Student: How does a nanobody grip a small hydrophobic patch surrounded by carboxylates, which are costly to take out of water? That is the problem at this site on a bacterial acyl carrier protein.

The target: MAEVFDRVRKVICEQLSVTEGEVSEDKRFQEDLNADSLDVVELIMALEEEFGIEIPDDDVANMKTVGDVSGYVASKV

The starting nanobody: QLQLVESGGGLVQAGGSMRLSCAASRNVYGYIVGWHRQAPGKQRELVAKILRGAIDYADSVKGRFTISRDNTKNTVYLQMNSLKVEDTAVYYCAARSYRSPDPYWGQGTQVTVSS

Predicted structure:
Amino acid sequence: MAEVFDRVRKVICEQLSVTEGEVSEDKRFQEDLNADSLDVVELIMALEEEFGIEIPDDDVANMKTVGDVSGYVASKV
Amino acid sequence: QLQLVESGGGLVQAGGSMRLSCAASRNVYGYIVGWHRQAPGKQRELVAKILRGAIDYADSVKGRFTISRDNTKNTVYLQMNSLKVEDTAVYYCAARSYRSPDPYWGQGTQVTVSS
């Protein structure tokens, strides 16, 4: 869990140009991290590559927070 | 090499509708595909873009234009409703991989909106 979160956080920092201090599970991609919907999809694609998983578009549409993403990734690895 | 061919342009009266097609030579799922336009004497501007399930529009076309894709046909569409004379332009399709800054461009299709 923590290992997965740390890896997810690093990808988020790289893709969204935010610092690790800005990234916690309760942060919302659009409202708190200033990511638009294409930014979120680009992030998801980077995570798919990092973890070797596929995330369906319908599931991506339901991911509003960092915790939504980290929980999903943890459930697939 | 990715090739893009636009079609569907032509002459239409203001208030009318038109649908543009961008046929890709291969699957562009995972590409950022966008429609851009260039009116005479103006710089090329983004109109709409799509990446997988995410879509964004320029403010000037919101509510009038709809971008969509059919992955079984490798085609991206631009449905243009409530057309205005200021929508007159050459419309270009562009596609890039999210990892690459260099897009592939089509040759463009002319859209002319008459009053």

Tutor: All structures and binding effects here are predictions, not experimental findings. Numbering runs sequentially along each chain, without an antibody scheme, and every substitution is in the nanobody.

Student: In CDR2, Leu51 rests against target Leu38, Val41, Glu42 and Met45, while Gly53 grazes target Asp57. Is isoleucine in place of Leu51, with serine in place of Gly53, neutral for binding?

Tutor: No, it is predicted to be severely detrimental, leaving no reliable binding pose. Branching near the backbone or losing glycine's flexibility might disturb the loop.

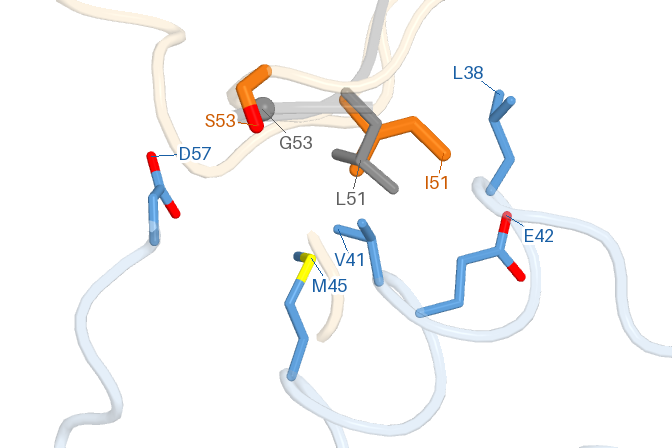
Isoleucine in place of Leu51 and serine in place of Gly53 (old gray, new orange), near target Leu38, Met45 and Asp57 (blue). Here and below, any dashes link polar atoms that lie close in one sampled model; only those that persist from model to model count as bonds in the text.

Student: Gly30 in CDR1 hardly reaches target Met45. Would binding be better or worse with arginine in place of Gly30?

Tutor: Better, by prediction, making this the running best. Arg30 lies against target Met45 and forms a salt bridge with target Glu48, so its long stem and positive tip seem to suit this mixed surface.

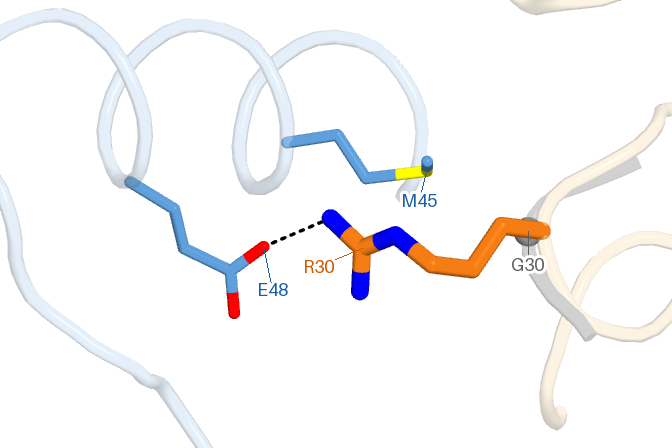
Arginine in place of Gly30, beside target Met45 and Glu48.

Student: Tyr98 in CDR3 contacts target Glu42, Met45 and Ala46, hydrogen-bonding to the target's Glu49 and Met45 backbone. With tryptophan in place of Tyr98, is binding tightened or loosened?

Tutor: Seemingly neither, in the model, so tyrosine stays. Tryptophan covers target Met45, Ala46 and Glu49, its broader ring perhaps offsetting the lost hydrogen bonds.

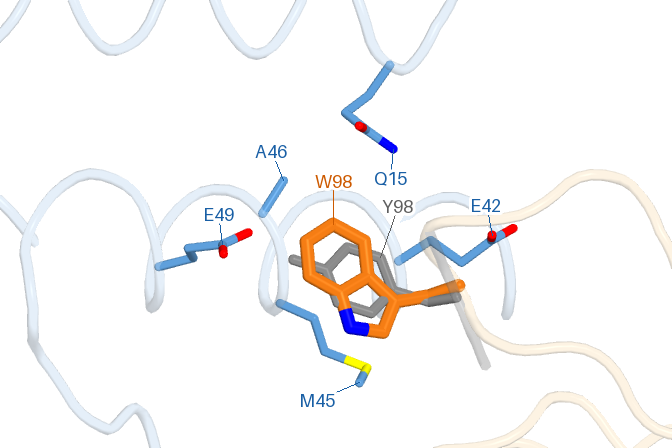
Tryptophan in place of Tyr98, near target Met45, Ala46 and Glu49.

Student: Tyr29 in CDR1 hydrogen-bonds to target Asp57, and Asp56 in CDR2 sits near the like-charged target Asp36. Should a variant with arginine in place of Tyr29, glutamate in place of Asp56 and tryptophan in place of Tyr98 bind worse than the running best?

Tutor: Yes, worse is the prediction. Glu56 reaches target Ser37 and Leu38, but Arg29 finds no stable partner, so losing tyrosine's hydrogen bond may be the cost.

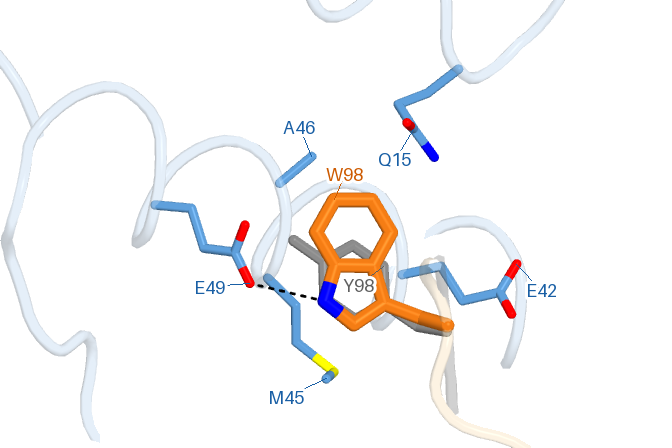
Tryptophan in place of Tyr98, with target Glu42, Met45 and Glu49.

Student: Would I regret ordering just glutamate in place of Asp56 and tryptophan in place of Tyr98?

Tutor: No, predicted binding improves, and both carry forward. Glu56 remains near target Asp36, but its extra carbon apparently lets it hydrogen-bond to target Ser37 and lean on target Leu38. Since tryptophan alone is neutral, glutamate seems to help, at least alongside it. The comparison also implicates Arg29 in the previous variant.

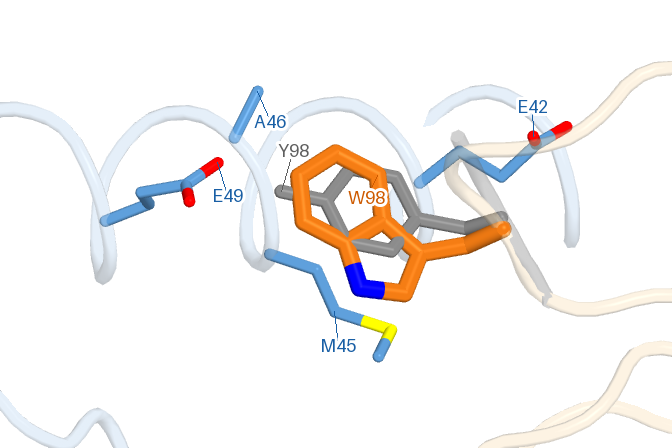
Tryptophan in place of Tyr98, facing target Met45, Ala46 and Glu49.

Student: Arg99 in CDR3 pairs with target Glu49. Is asparagine in place of Arg99 neutral, together with isoleucine in place of Gly53 and phenylalanine in place of Trp98?

Tutor: Yes, about neutral as modelled, so none is kept. Ile53 meets target Asp57, Val60 and Ala61, and Phe98 retains tryptophan's partners. Added packing may balance the lost salt bridge.

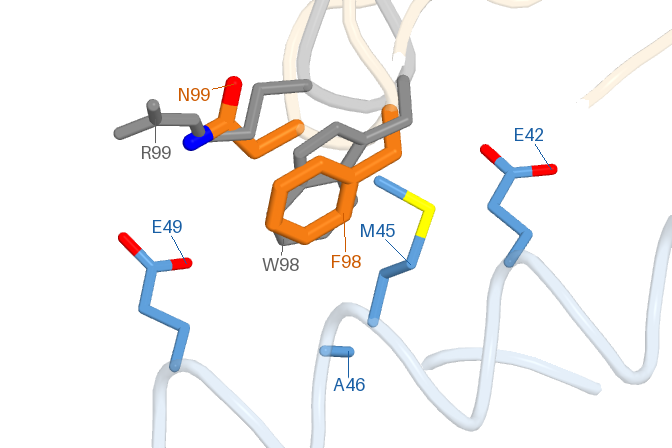
Phenylalanine in place of Trp98 and asparagine in place of Arg99, near target Met45 and Glu49.

Student: The nanobody's Ile55 brushes target Ser37 and Leu38. Would binding be better or worse with arginine in place of both Ile55 and Tyr29?

Tutor: Far worse, the prediction says. Neither arginine makes much contact, and the hydrogen bond to target Asp57 disappears again, a plausible contributor.

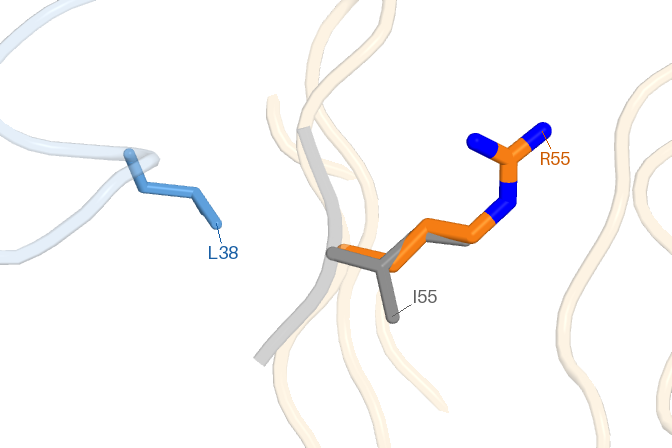
Arginine in place of nanobody Ile55, near target Leu38.

Student: Ile50 in CDR2 only skims target Leu38. With tyrosine in place of Ile50, is binding tightened or loosened?

Tutor: Loosened, by the look of the model. Tyr50 makes no lasting contact and may displace its neighbours: Lys49 loses a salt bridge to target Asp36, while Leu51 and Arg52 lose some packing.

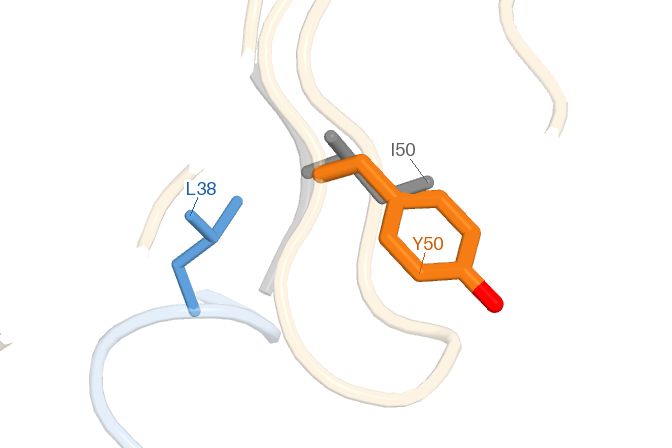
Tyrosine in place of Ile50, near target Leu38.

Student: Take aspartate in place of Glu56, the partner of target Ser37, with phenylalanine in place of Trp98 and asparagine in place of Arg99, which both touch target Glu49. Should this bind worse?

Tutor: Yes, it is expected to bind worse than the running best. Asp56 keeps the charge repulsion without the hydrogen bonds, and target Glu49 is nearly abandoned. Either loss could matter.

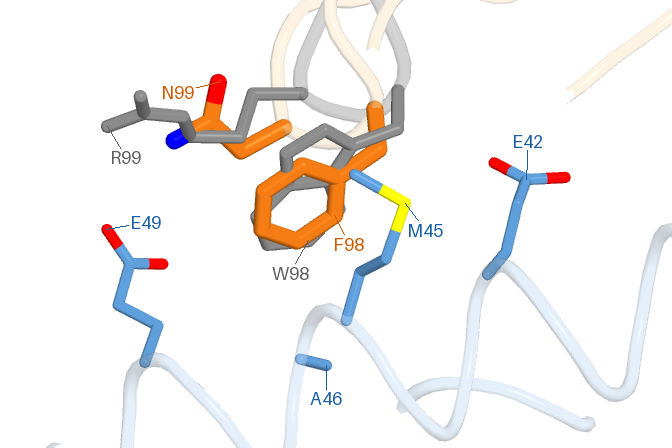
Phenylalanine in place of Trp98 and asparagine in place of Arg99, beside target Ala46 and Glu49.

Student: Ile32 in CDR1 rests on target Glu42. Would I regret ordering valine in place of Ile32, arginine in place of Ile55 and asparagine in place of Arg99?

Tutor: No, computed binding improves, and this becomes the running best. Arg55's backbone hydrogen-bonds to target Ser37, yet Val32 makes little contact, and positions 30 and 99 lose their salt bridges. These contacts don't readily explain the gain.

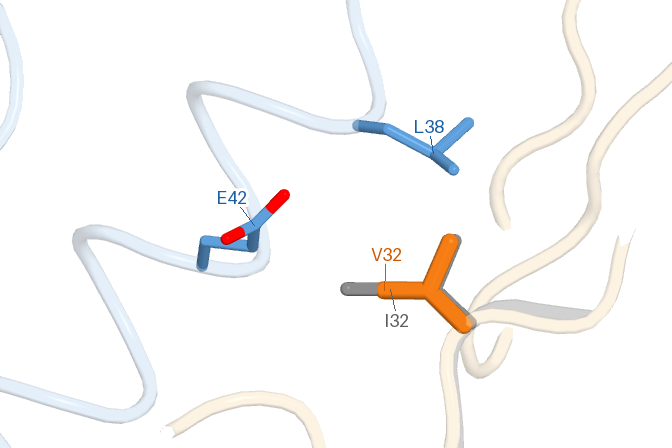
Valine in place of Ile32, near target Leu38 and Glu42.

Student: Arg52 in CDR2 lies across target Val41 and Met45, pairs with target Glu48 and Asp57, and hydrogen-bonds to the target's Ile55 backbone. Is glycine in place of Arg52, with alanine in place of Tyr29, neutral?

Tutor: No, it is highly detrimental in the model. Both small residues scarcely reach the target. Arg30 regains target Glu48, apparently too little to replace that network.

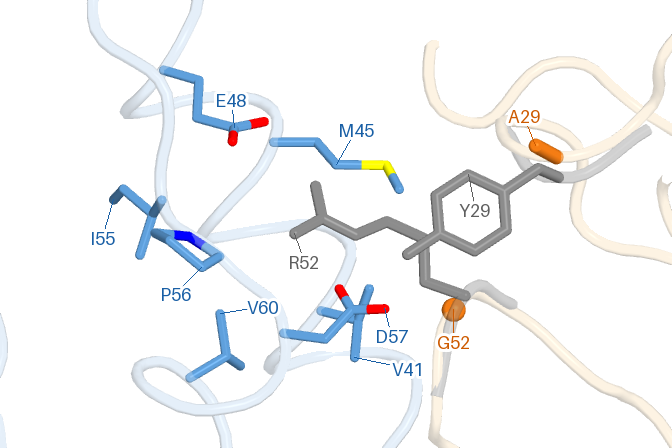
Glycine in place of Arg52 and alanine in place of Tyr29, near target Met45, Glu48 and Asp57.

Student: Arg30 now just leans on target Met45. Would binding be better or worse with valine in place of Arg30, methionine in place of Arg52 and lysine in place of Glu56?

Tutor: Far worse, as predicted, with no dependable pose. Methionine cannot form Arg52's salt bridges, a possible cause, though all three substitutions remain suspects.

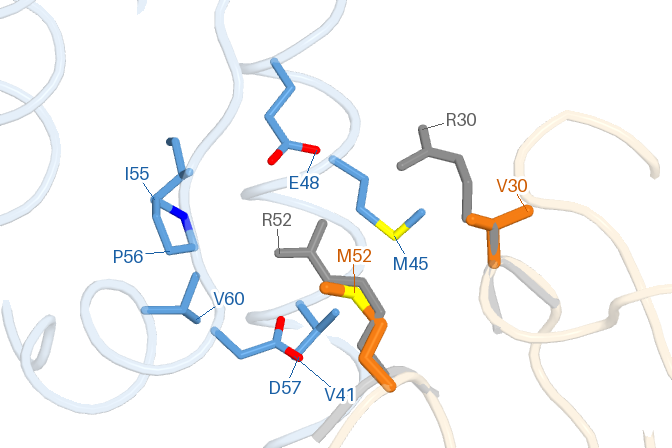
Methionine in place of Arg52 and valine in place of Arg30, overlaid on the earlier pose near target Met45, Glu48 and Asp57.

Student: With only alanine in place of Arg52, is binding tightened or loosened?

Tutor: Greatly loosened, according to the model. Alanine just grazes target Val41 and Met45, and Arg30's renewed bridge to target Glu48 brings no rescue. This isolates Arg52, whose reach and charge probably both count.

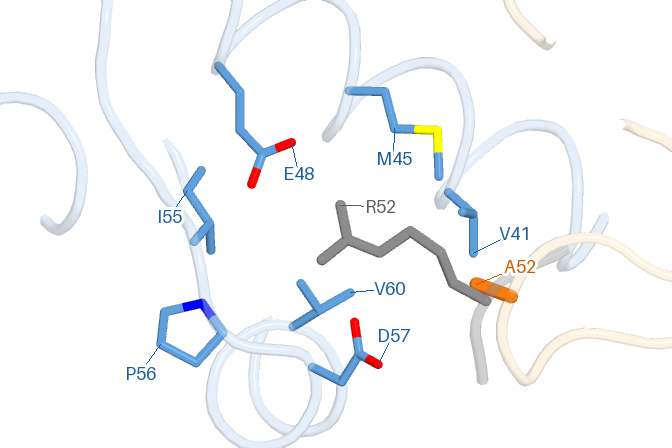
Alanine in place of Arg52, near target Val41, Met45, Glu48 and Asp57.

Student: Should leucine in place of Gly53, beside target Asp57, with aspartate in place of Glu56, bind worse than the running best?

Tutor: Yes, predicted binding is worse. Leu53 gains packing against target Asp57 and Val60, but Asp56 loses the hydrogen bonds to target Ser37, which may outweigh it.

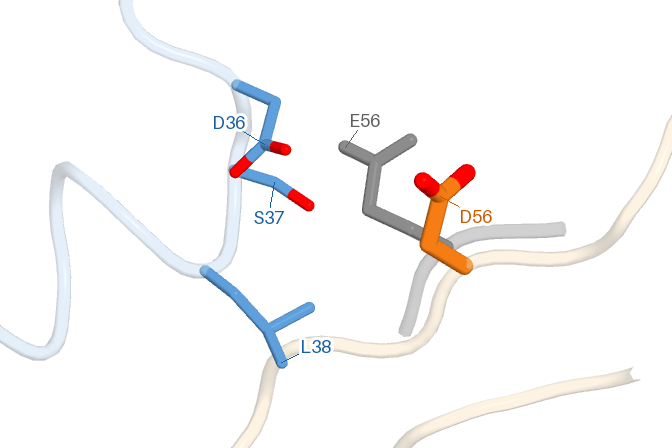
Aspartate in place of Glu56, near target Asp36, Ser37 and Leu38.

Student: Would I regret ordering phenylalanine in place of Leu51, over the target's hydrophobic patch?

Tutor: Probably; computed binding gets far worse. The ring touches the same four residues, but Tyr29 loses its bond to target Asp57 and Lys49 its bridge to target Asp36. Extra bulk may wedge the surfaces apart.

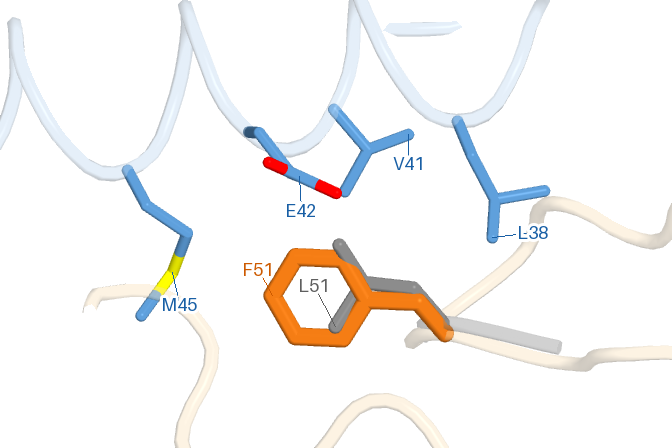
Phenylalanine in place of Leu51, against target Leu38, Val41, Glu42 and Met45.

Student: Is phenylalanine in place of Arg30, on target Met45, neutral when combined with lysine in place of Glu56?

Tutor: No, it is modelled as detrimental. Phe30 keeps that contact. Lys56 pairs with target Asp36, but Lys49's bridge and the bonds to target Ser37 vanish, so reversing the charge looks a poor trade.

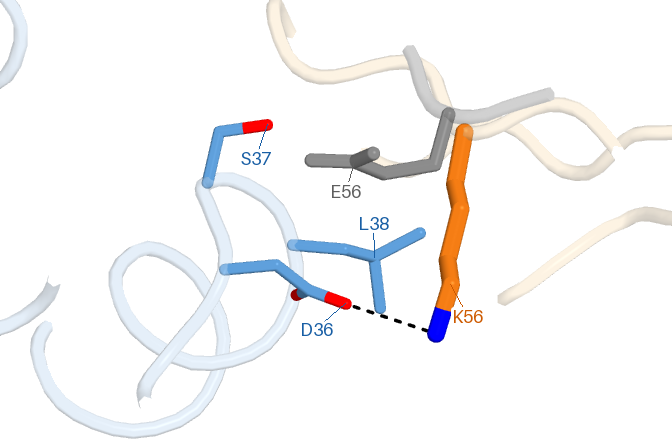
Lysine in place of Glu56, near target Asp36, Ser37 and Leu38.

Student: Would binding be better or worse with leucine in place of Arg30, asparagine in place of Arg52 and histidine in place of Glu56?

Tutor: Much worse, by prediction, and no trustworthy pose emerges. That fits the other variants lacking Arg52, without isolating the cause.

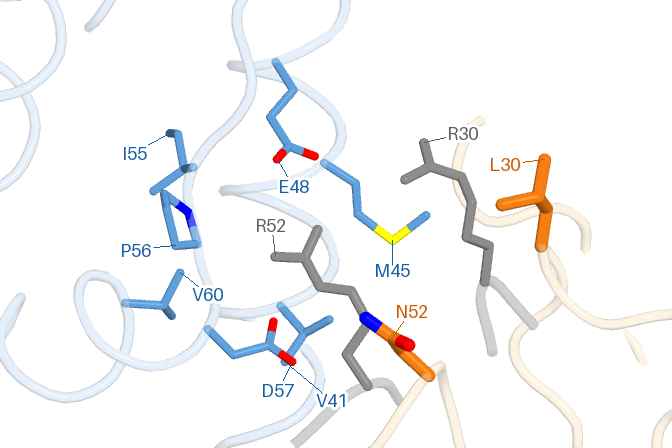
Asparagine in place of Arg52 and leucine in place of Arg30, near target Met45, Glu48 and Asp57.

Student: Which design is best overall?

Tutor: The one carrying Arg30, Val32, Arg55, Glu56, Trp98 and Asn99. It has a confidently modelled interface and is predicted to bind far better than the start.

Its sequence: QLQLVESGGGLVQAGGSMRLSCAASRNVYRYVVGWHRQAPGKQRELVAKILRGAREYADSVKGRFTISRDNTKNTVYLQMNSLKVEDTAVYYCAARSWNSPDPYWGQGTQVTVSS

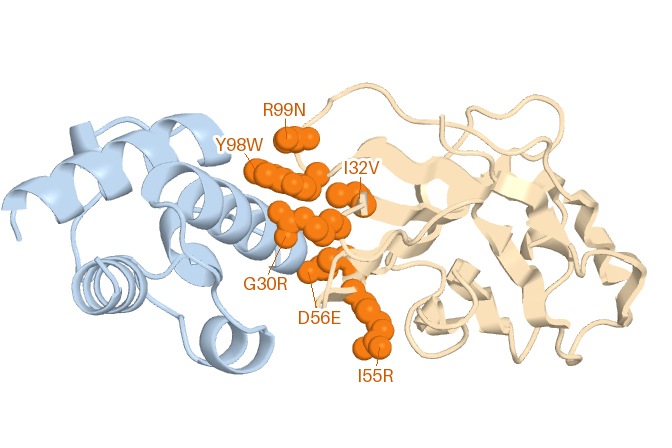
The final complex, target pale blue and nanobody pale orange, with substituted side chains as orange spheres.

Student: So what does this target want from a binder?

Tutor: The predictions favor a closely fitted CDR2: leucine at 51 on the hydrophobic patch, arginine at 52 reaching target Glu48 and Asp57, and glutamate at 56 bonding to target Ser37, while Lys49 pairs with target Asp36. Around it, they favor Tyr29's hydrogen bond, arginine over glycine at 30, and an aromatic ring at 98 against target Met45 and Ala46. Arg96 pairs with target Glu42, though no variant tests it.

They disfavor replacing Arg52, putting bulky rings at 50 or 51, and adding positive charge at the expense of existing hydrogen bonds, however acidic the target looks.